Editing a minibinder against an IRF tryptophan pentad repeat domain

The binder covered a patch of largely hydrophobic strand residues, bordered by short helical segments and a polar loop. This surface belonged to an IRF tryptophan pentad repeat domain-containing protein from Euteleostomi.

Target sequence: MPQVRLRLKLWLEEQITSEKYPGLSWINEEKRVFRIPWKHGARHGWDIDKDASLFKNWAIHTGKFKPDVDRPDPKTWKANFRCALNSLSDIVELRDHSVKRGNNAFRVYEMLPSGEIPPKRKRK

Starting binder, 65 residues: SMSPADKMSEMLFRMYMRFFKMLLGIEASPRRSRSRRGKRMMRMLRRMLRPIKKMREEIAEAMDQ

Binder helix 1 lay across the target's strand residues I27, V33, R35, F106 and V108, while helix 3 followed the target stretch from R95 to N104. All structures and binding effects were computed rather than measured. Each trial was compared with its parent, the best design up to that point.

Trial 1. E10→I, F13→H and A28→L changed helix 1, where E10 had hydrogen-bonded to target N104, F13 had rested on R35 and F106, and A28 had touched K31. With these edits, predicted affinity fell. No reliable bound arrangement emerged, and the loss could not be assigned to any one edit.

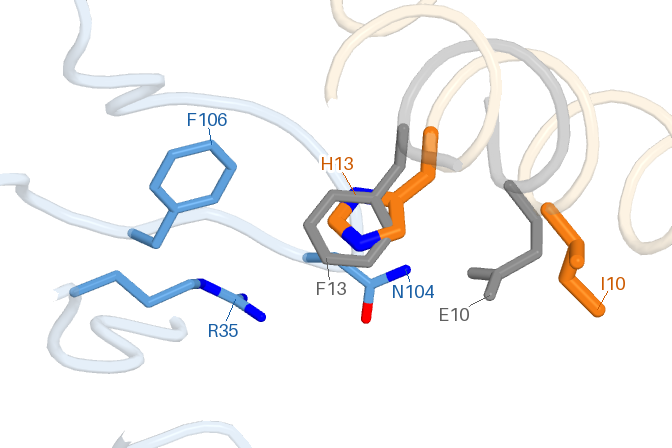
F13→H and E10→I near target R35, N104 and F106, with old side chains gray, new ones orange and target residues blue. Only one of the repeated predictions is pictured each time, with dashes for its possible hydrogen bonds; the text goes by what most predictions agree on, which may be fewer bonds.

Trial 2. A28→Y enlarged the helix 1 alanine that touched target K31. Modelled in complex with the target, the variant was seemingly a weaker binder. Its placement was uncertain, perhaps because a phenol ring needed more room than this edge offered.

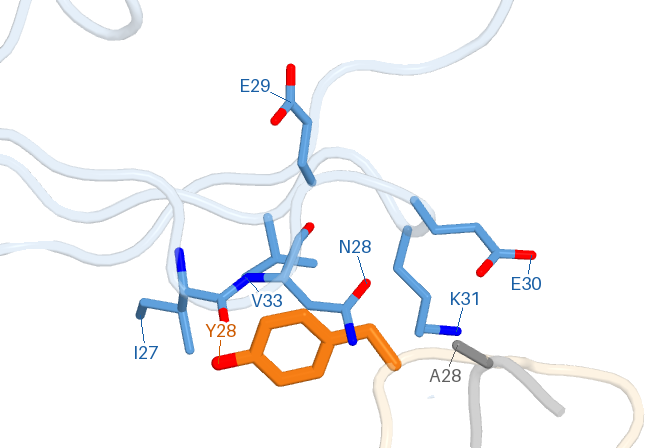
A28→Y laid onto the parent's pose, near target N28, E30 and K31.

Trial 3. F20→L replaced the helix 1 ring that lay against target I27, H97 and V108. The result against the target: essentially no change in predicted affinity. L20 kept I27 and H97 but lost V108. Binder F13 gained target N104, while binder Y16 reached V99 and moved its hydrogen bond to the H97 backbone. Leucine seemed an adequate substitute, but the parent was retained.

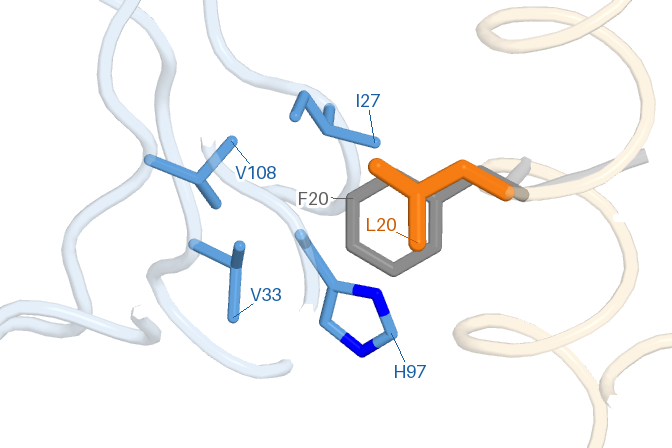
F20→L among target I27, V33, H97 and V108.

Trial 4. Y16→L removed a helix 1 hydrogen bond to target H97, while A60→S and E61→Q altered helix 3 residues resting on target R101. The binder's computed affinity dropped. The complex was too uncertain to show which helix accounted for the loss.

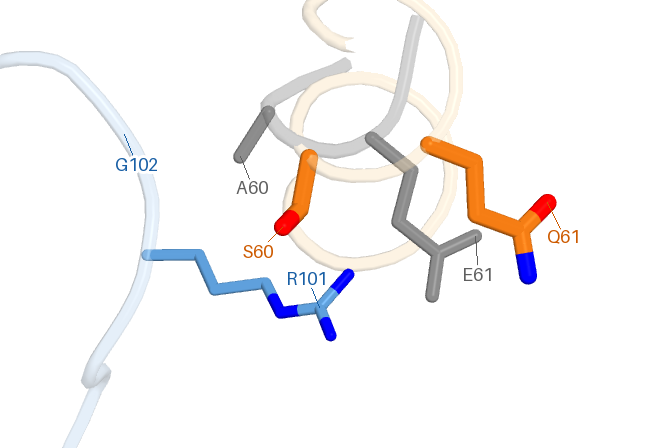
A60→S and E61→Q laid onto the parent's pose, beside target R101 and G102.

Trial 5. L24→S, A60→R and D64→Y came together. On helix 1, L24 had nestled among target I27, N28, K31 and V33; on helix 3, A60 had touched R101 and D64 had formed a salt bridge with R43. The modelled variant appeared to bind more weakly and had no dependable placement. Lost hydrophobic packing, repulsion from R101 and the removed salt bridge were all plausible causes.

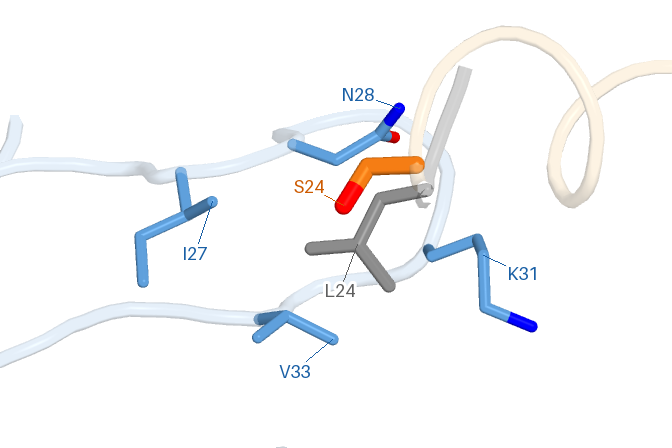
L24→S laid onto the parent's pose, among target I27, N28, K31 and V33.

Trial 6. S9→E lengthened a helix 1 residue that had made no consistent target contact. The outcome: a gain in predicted affinity. E9 hydrogen-bonded to target N104, and binder F13 and R56 gained packing against N104 and V99, respectively. Glutamate probably reached a polar loop that serine was too short to engage. This variant became the parent.

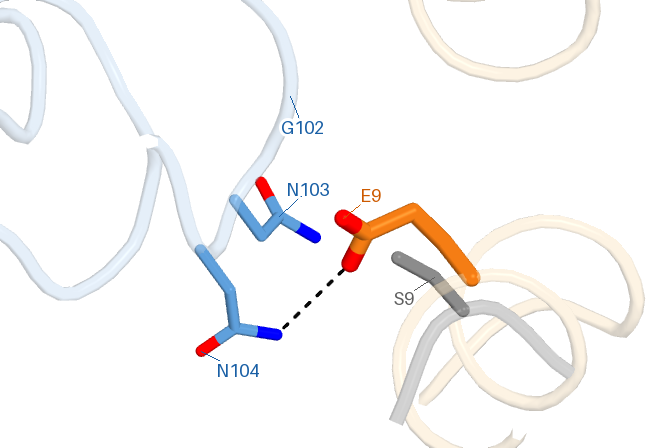
S9→E beside target G102, N103 and N104.

Trial 7. F20→A cut the ring contacting target I27, H97 and V108 back to a methyl group. Through this edit, predicted affinity fell sharply, and the binder could not be placed reliably. Since leucine had been tolerated, the position apparently needed hydrophobic bulk more than aromaticity.

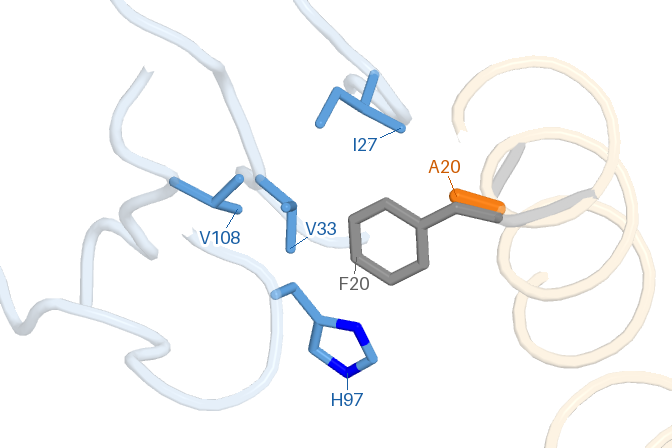
F20→A laid onto the parent's pose, among target I27, V33, H97 and V108.

Trial 8. L24→V shortened the helix 1 side chain seated among target I27, N28, K31 and V33. In the modelled complex, the variant seemed a weaker binder. V24 kept all but K31, and binder Y16 gained target F106. Valine's shorter reach and lower helix propensity may both have counted against it.

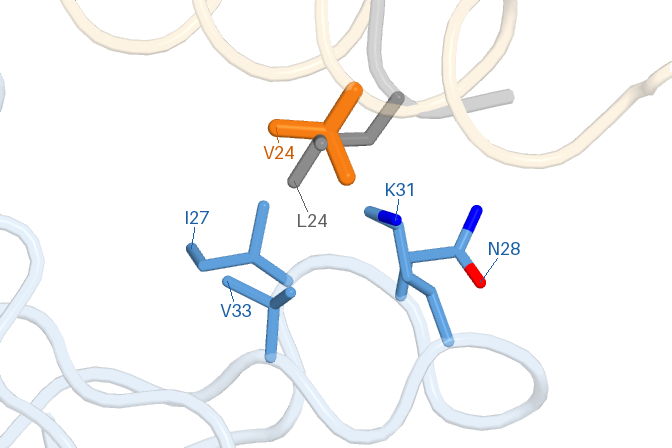
L24→V among target I27, N28, K31 and V33.

Trial 9. Y16→F, G25→K and R32→L were combined. Y16 had packed against and hydrogen-bonded to target H97, G25 had grazed N28, and R32, on helix 2, had no lasting target contact. The result: a loss in computed affinity. F16 lost the hydrogen bond but lay against H97 and F106, and binder K53 gained H97. K25 still only grazed N28, and L32 remained uninvolved. These contacts did not clearly explain the loss.

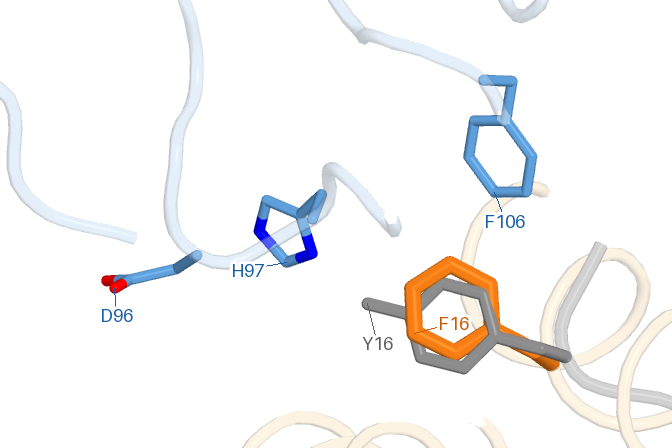
Y16→F near target D96, H97 and F106.

Trial 10. A28→Y again replaced the alanine beside target K31, now in the parent carrying E9. Predicted affinity dropped steeply, with no trustworthy bound structure. Losses in both backgrounds suggested that tyrosine was too bulky here.

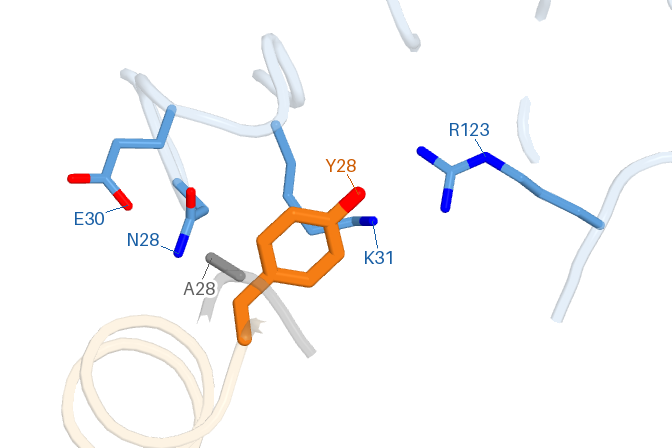
A28→Y laid onto the parent's pose, near target N28, E30, K31 and R123.

Trial 11. F13→Y, F20→N and E61→I altered both contacting helices. F13 had touched target N104 and F106, F20 had covered I27, H97 and V108, and E61 had only brushed R101. The modelled variant was seemingly a much weaker binder, its position unresolved. Polar asparagine on a hydrophobic patch was a likely contributor, given trial 7, but it was not tested alone.

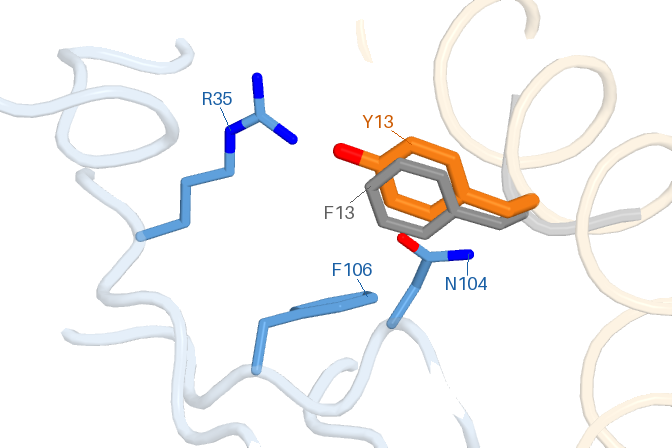
F13→Y laid onto the parent's pose, near target R35, N104 and F106.

Trial 12. E10→R reversed the charge of a helix 1 residue hydrogen-bonded to target N104. The outcome against the target: lower predicted affinity. R10 made only glancing contact with N104, probably because arginine could not accept a hydrogen bond as the carboxylate had.

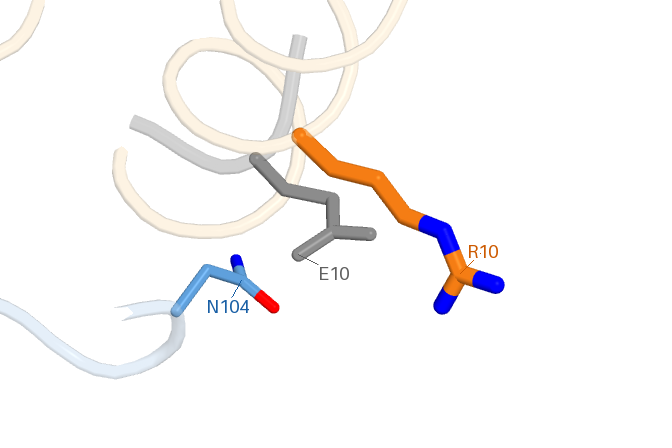
E10→R beside target N104.

Trial 13. Y16→F, F20→L and R56→M were made together. Y16 had engaged target H97, and F20 had covered I27, H97 and V108. On helix 3, R56 had touched V99 and hydrogen-bonded to the N104 backbone. With these edits, predicted affinity rose greatly, and the variant became the parent. F16 packed against H97 and F106, L20 against I27 and H97, and M56 against V99. Binder E9 traded its N104 hydrogen bond for one to the N103 backbone and settled against G102 and N103, while binder K53 stopped packing against D96. A more hydrophobic face may have suited V99 and F106, though this trial alone could not apportion credit.

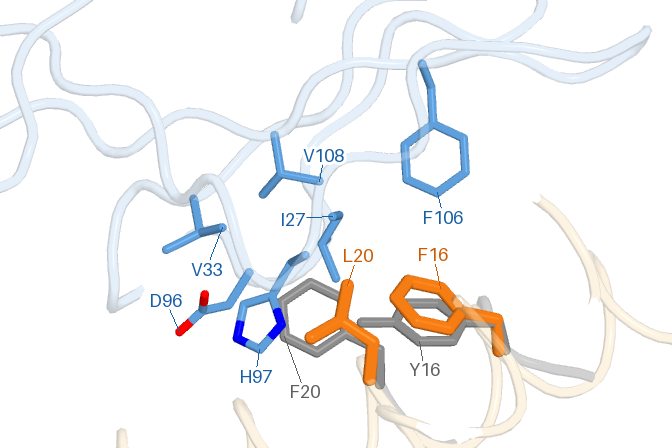
F20→L and Y16→F near target I27, H97, F106 and V108.

Trial 14. M56→R restored arginine at the position resting on target V99, keeping F16 and L20. Modelled with the target, this variant appeared a far weaker binder and lacked a credible pose. The reversal showed that methionine mattered in this background, probably because an uncharged, flexible side chain better suited the valine.

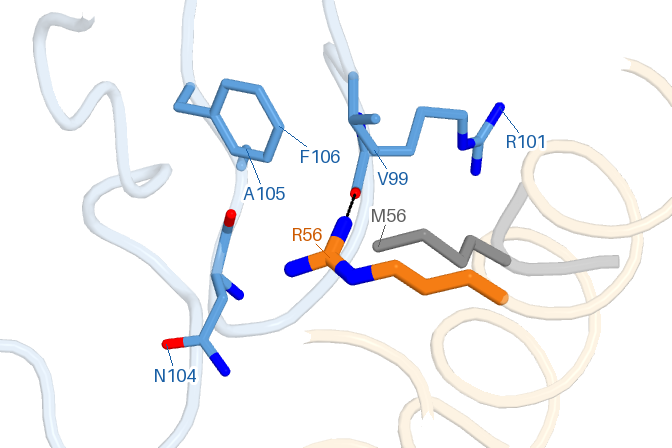
M56→R near target V99, R101, N104 and F106.

Trial 15. F13→A removed the helix 1 ring lying on target N104 and F106. The result: a large loss in predicted affinity. No well-defined complex remained, suggesting that the ring was an anchor that a methyl group could not replace.

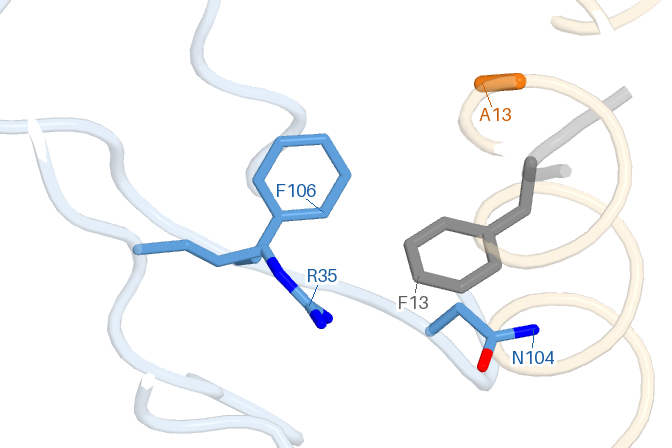
F13→A laid onto the parent's pose, near target R35, N104 and F106.

Trial 16. E9→S, K53→I and M56→Y changed residues facing the target's loop. E9 had engaged G102 and N103, K53 had hydrogen-bonded to the backbone of R95, D96 and S98, and both K53 and M56 had touched V99. Computed affinity fell heavily, leaving the binding geometry uncertain. Isoleucine's side chain could not donate lysine's hydrogen bonds, a plausible cause that was inseparable from the other edits.

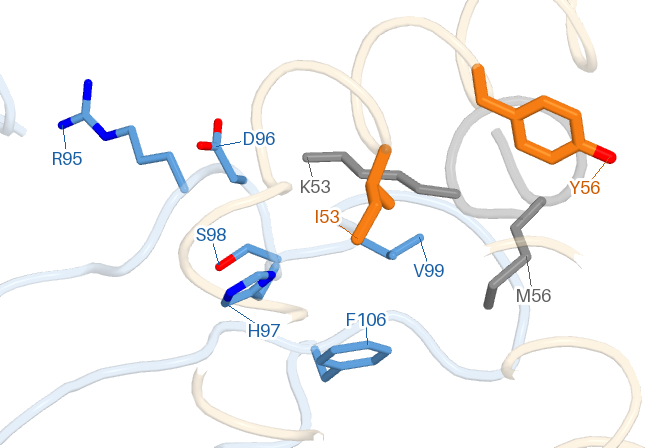
K53→I and M56→Y laid onto the parent's pose, near target R95, D96, S98 and V99.

Trial 17. E10→I put a branched hydrophobic residue in place of the glutamate hydrogen-bonded to target N104. The modelled variant seemed a much weaker binder and could not be positioned with confidence. Neither the isoleucine nor the arginine side chain could accept a hydrogen bond, which may explain why both fared poorly.

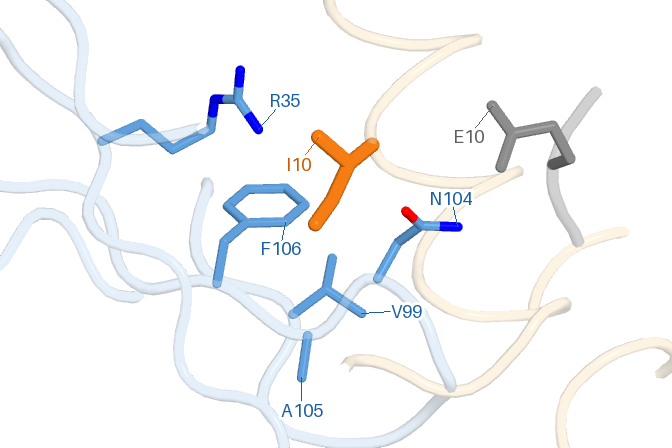
E10→I laid onto the parent's pose, near target R35, N104 and F106.

Trial 18. F13→R, L20→Y and E27→H ran along helix 1. F13 had rested on target N104 and F106, L20 had touched I27 and H97, and E27 had formed a salt bridge with K31. The outcome: a large drop in predicted affinity, with no reliable complex. Losing F13 was a likely factor, given trial 15, although the other edits could also have contributed.

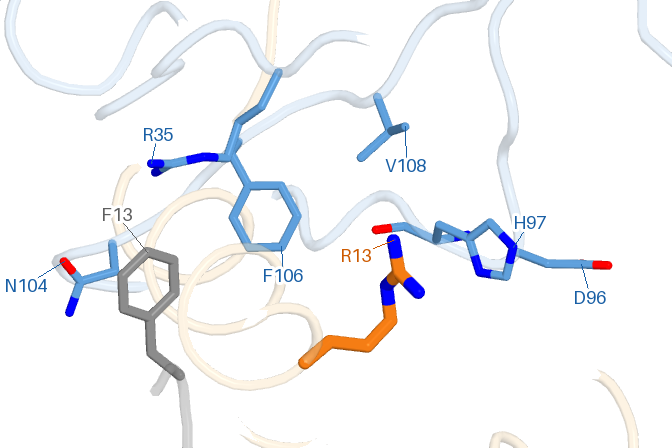
F13→R laid onto the parent's pose, near target R35, H97, N104 and F106.

The best design came from trial 13. It carried S9→E, Y16→F, F20→L and R56→M, had a confidently modelled interface, and was predicted to bind far better than the start.

Final sequence: SMSPADKMEEMLFRMFMRFLKMLLGIEASPRRSRSRRGKRMMRMLRRMLRPIKKMMEEIAEAMDQ

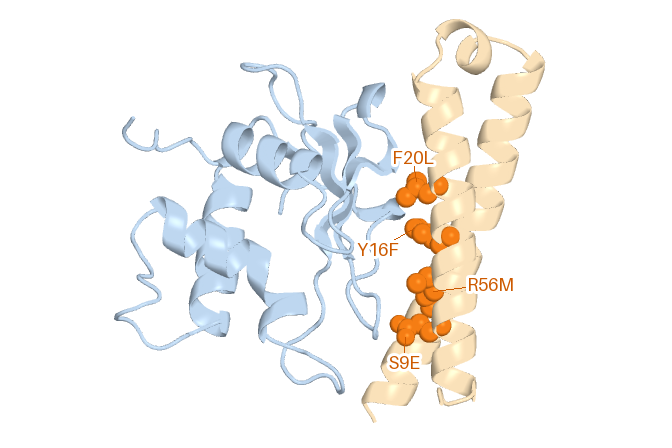
The whole final complex, with the target pale blue, the binder pale orange, and the side chains from S9→E, Y16→F, F20→L and R56→M as orange spheres.

The predictions favored a hydrophobic stripe along binder helix 1: phenylalanine at 13 against target F106, leucine or phenylalanine at 20 against I27 and H97, and leucine at 24 reaching K31 and V33. Binder F16 and M17 completed the stripe, though neither was tested alone. At the target's loop, the predictions favored glutamates at binder positions 9 and 10 to hydrogen-bond with N103 and N104, and, alongside F16 and L20, methionine at 56 against V99. Binder K53 supplied hydrogen bonds to the target backbone, and E27 and D64 paired with target K31 and R43, but their individual worth remained untested. The changes to avoid, by these predictions, were alanine at 13 or 20, valine at 24, tyrosine at 28, arginine or isoleucine at 10, and a return to arginine at 56.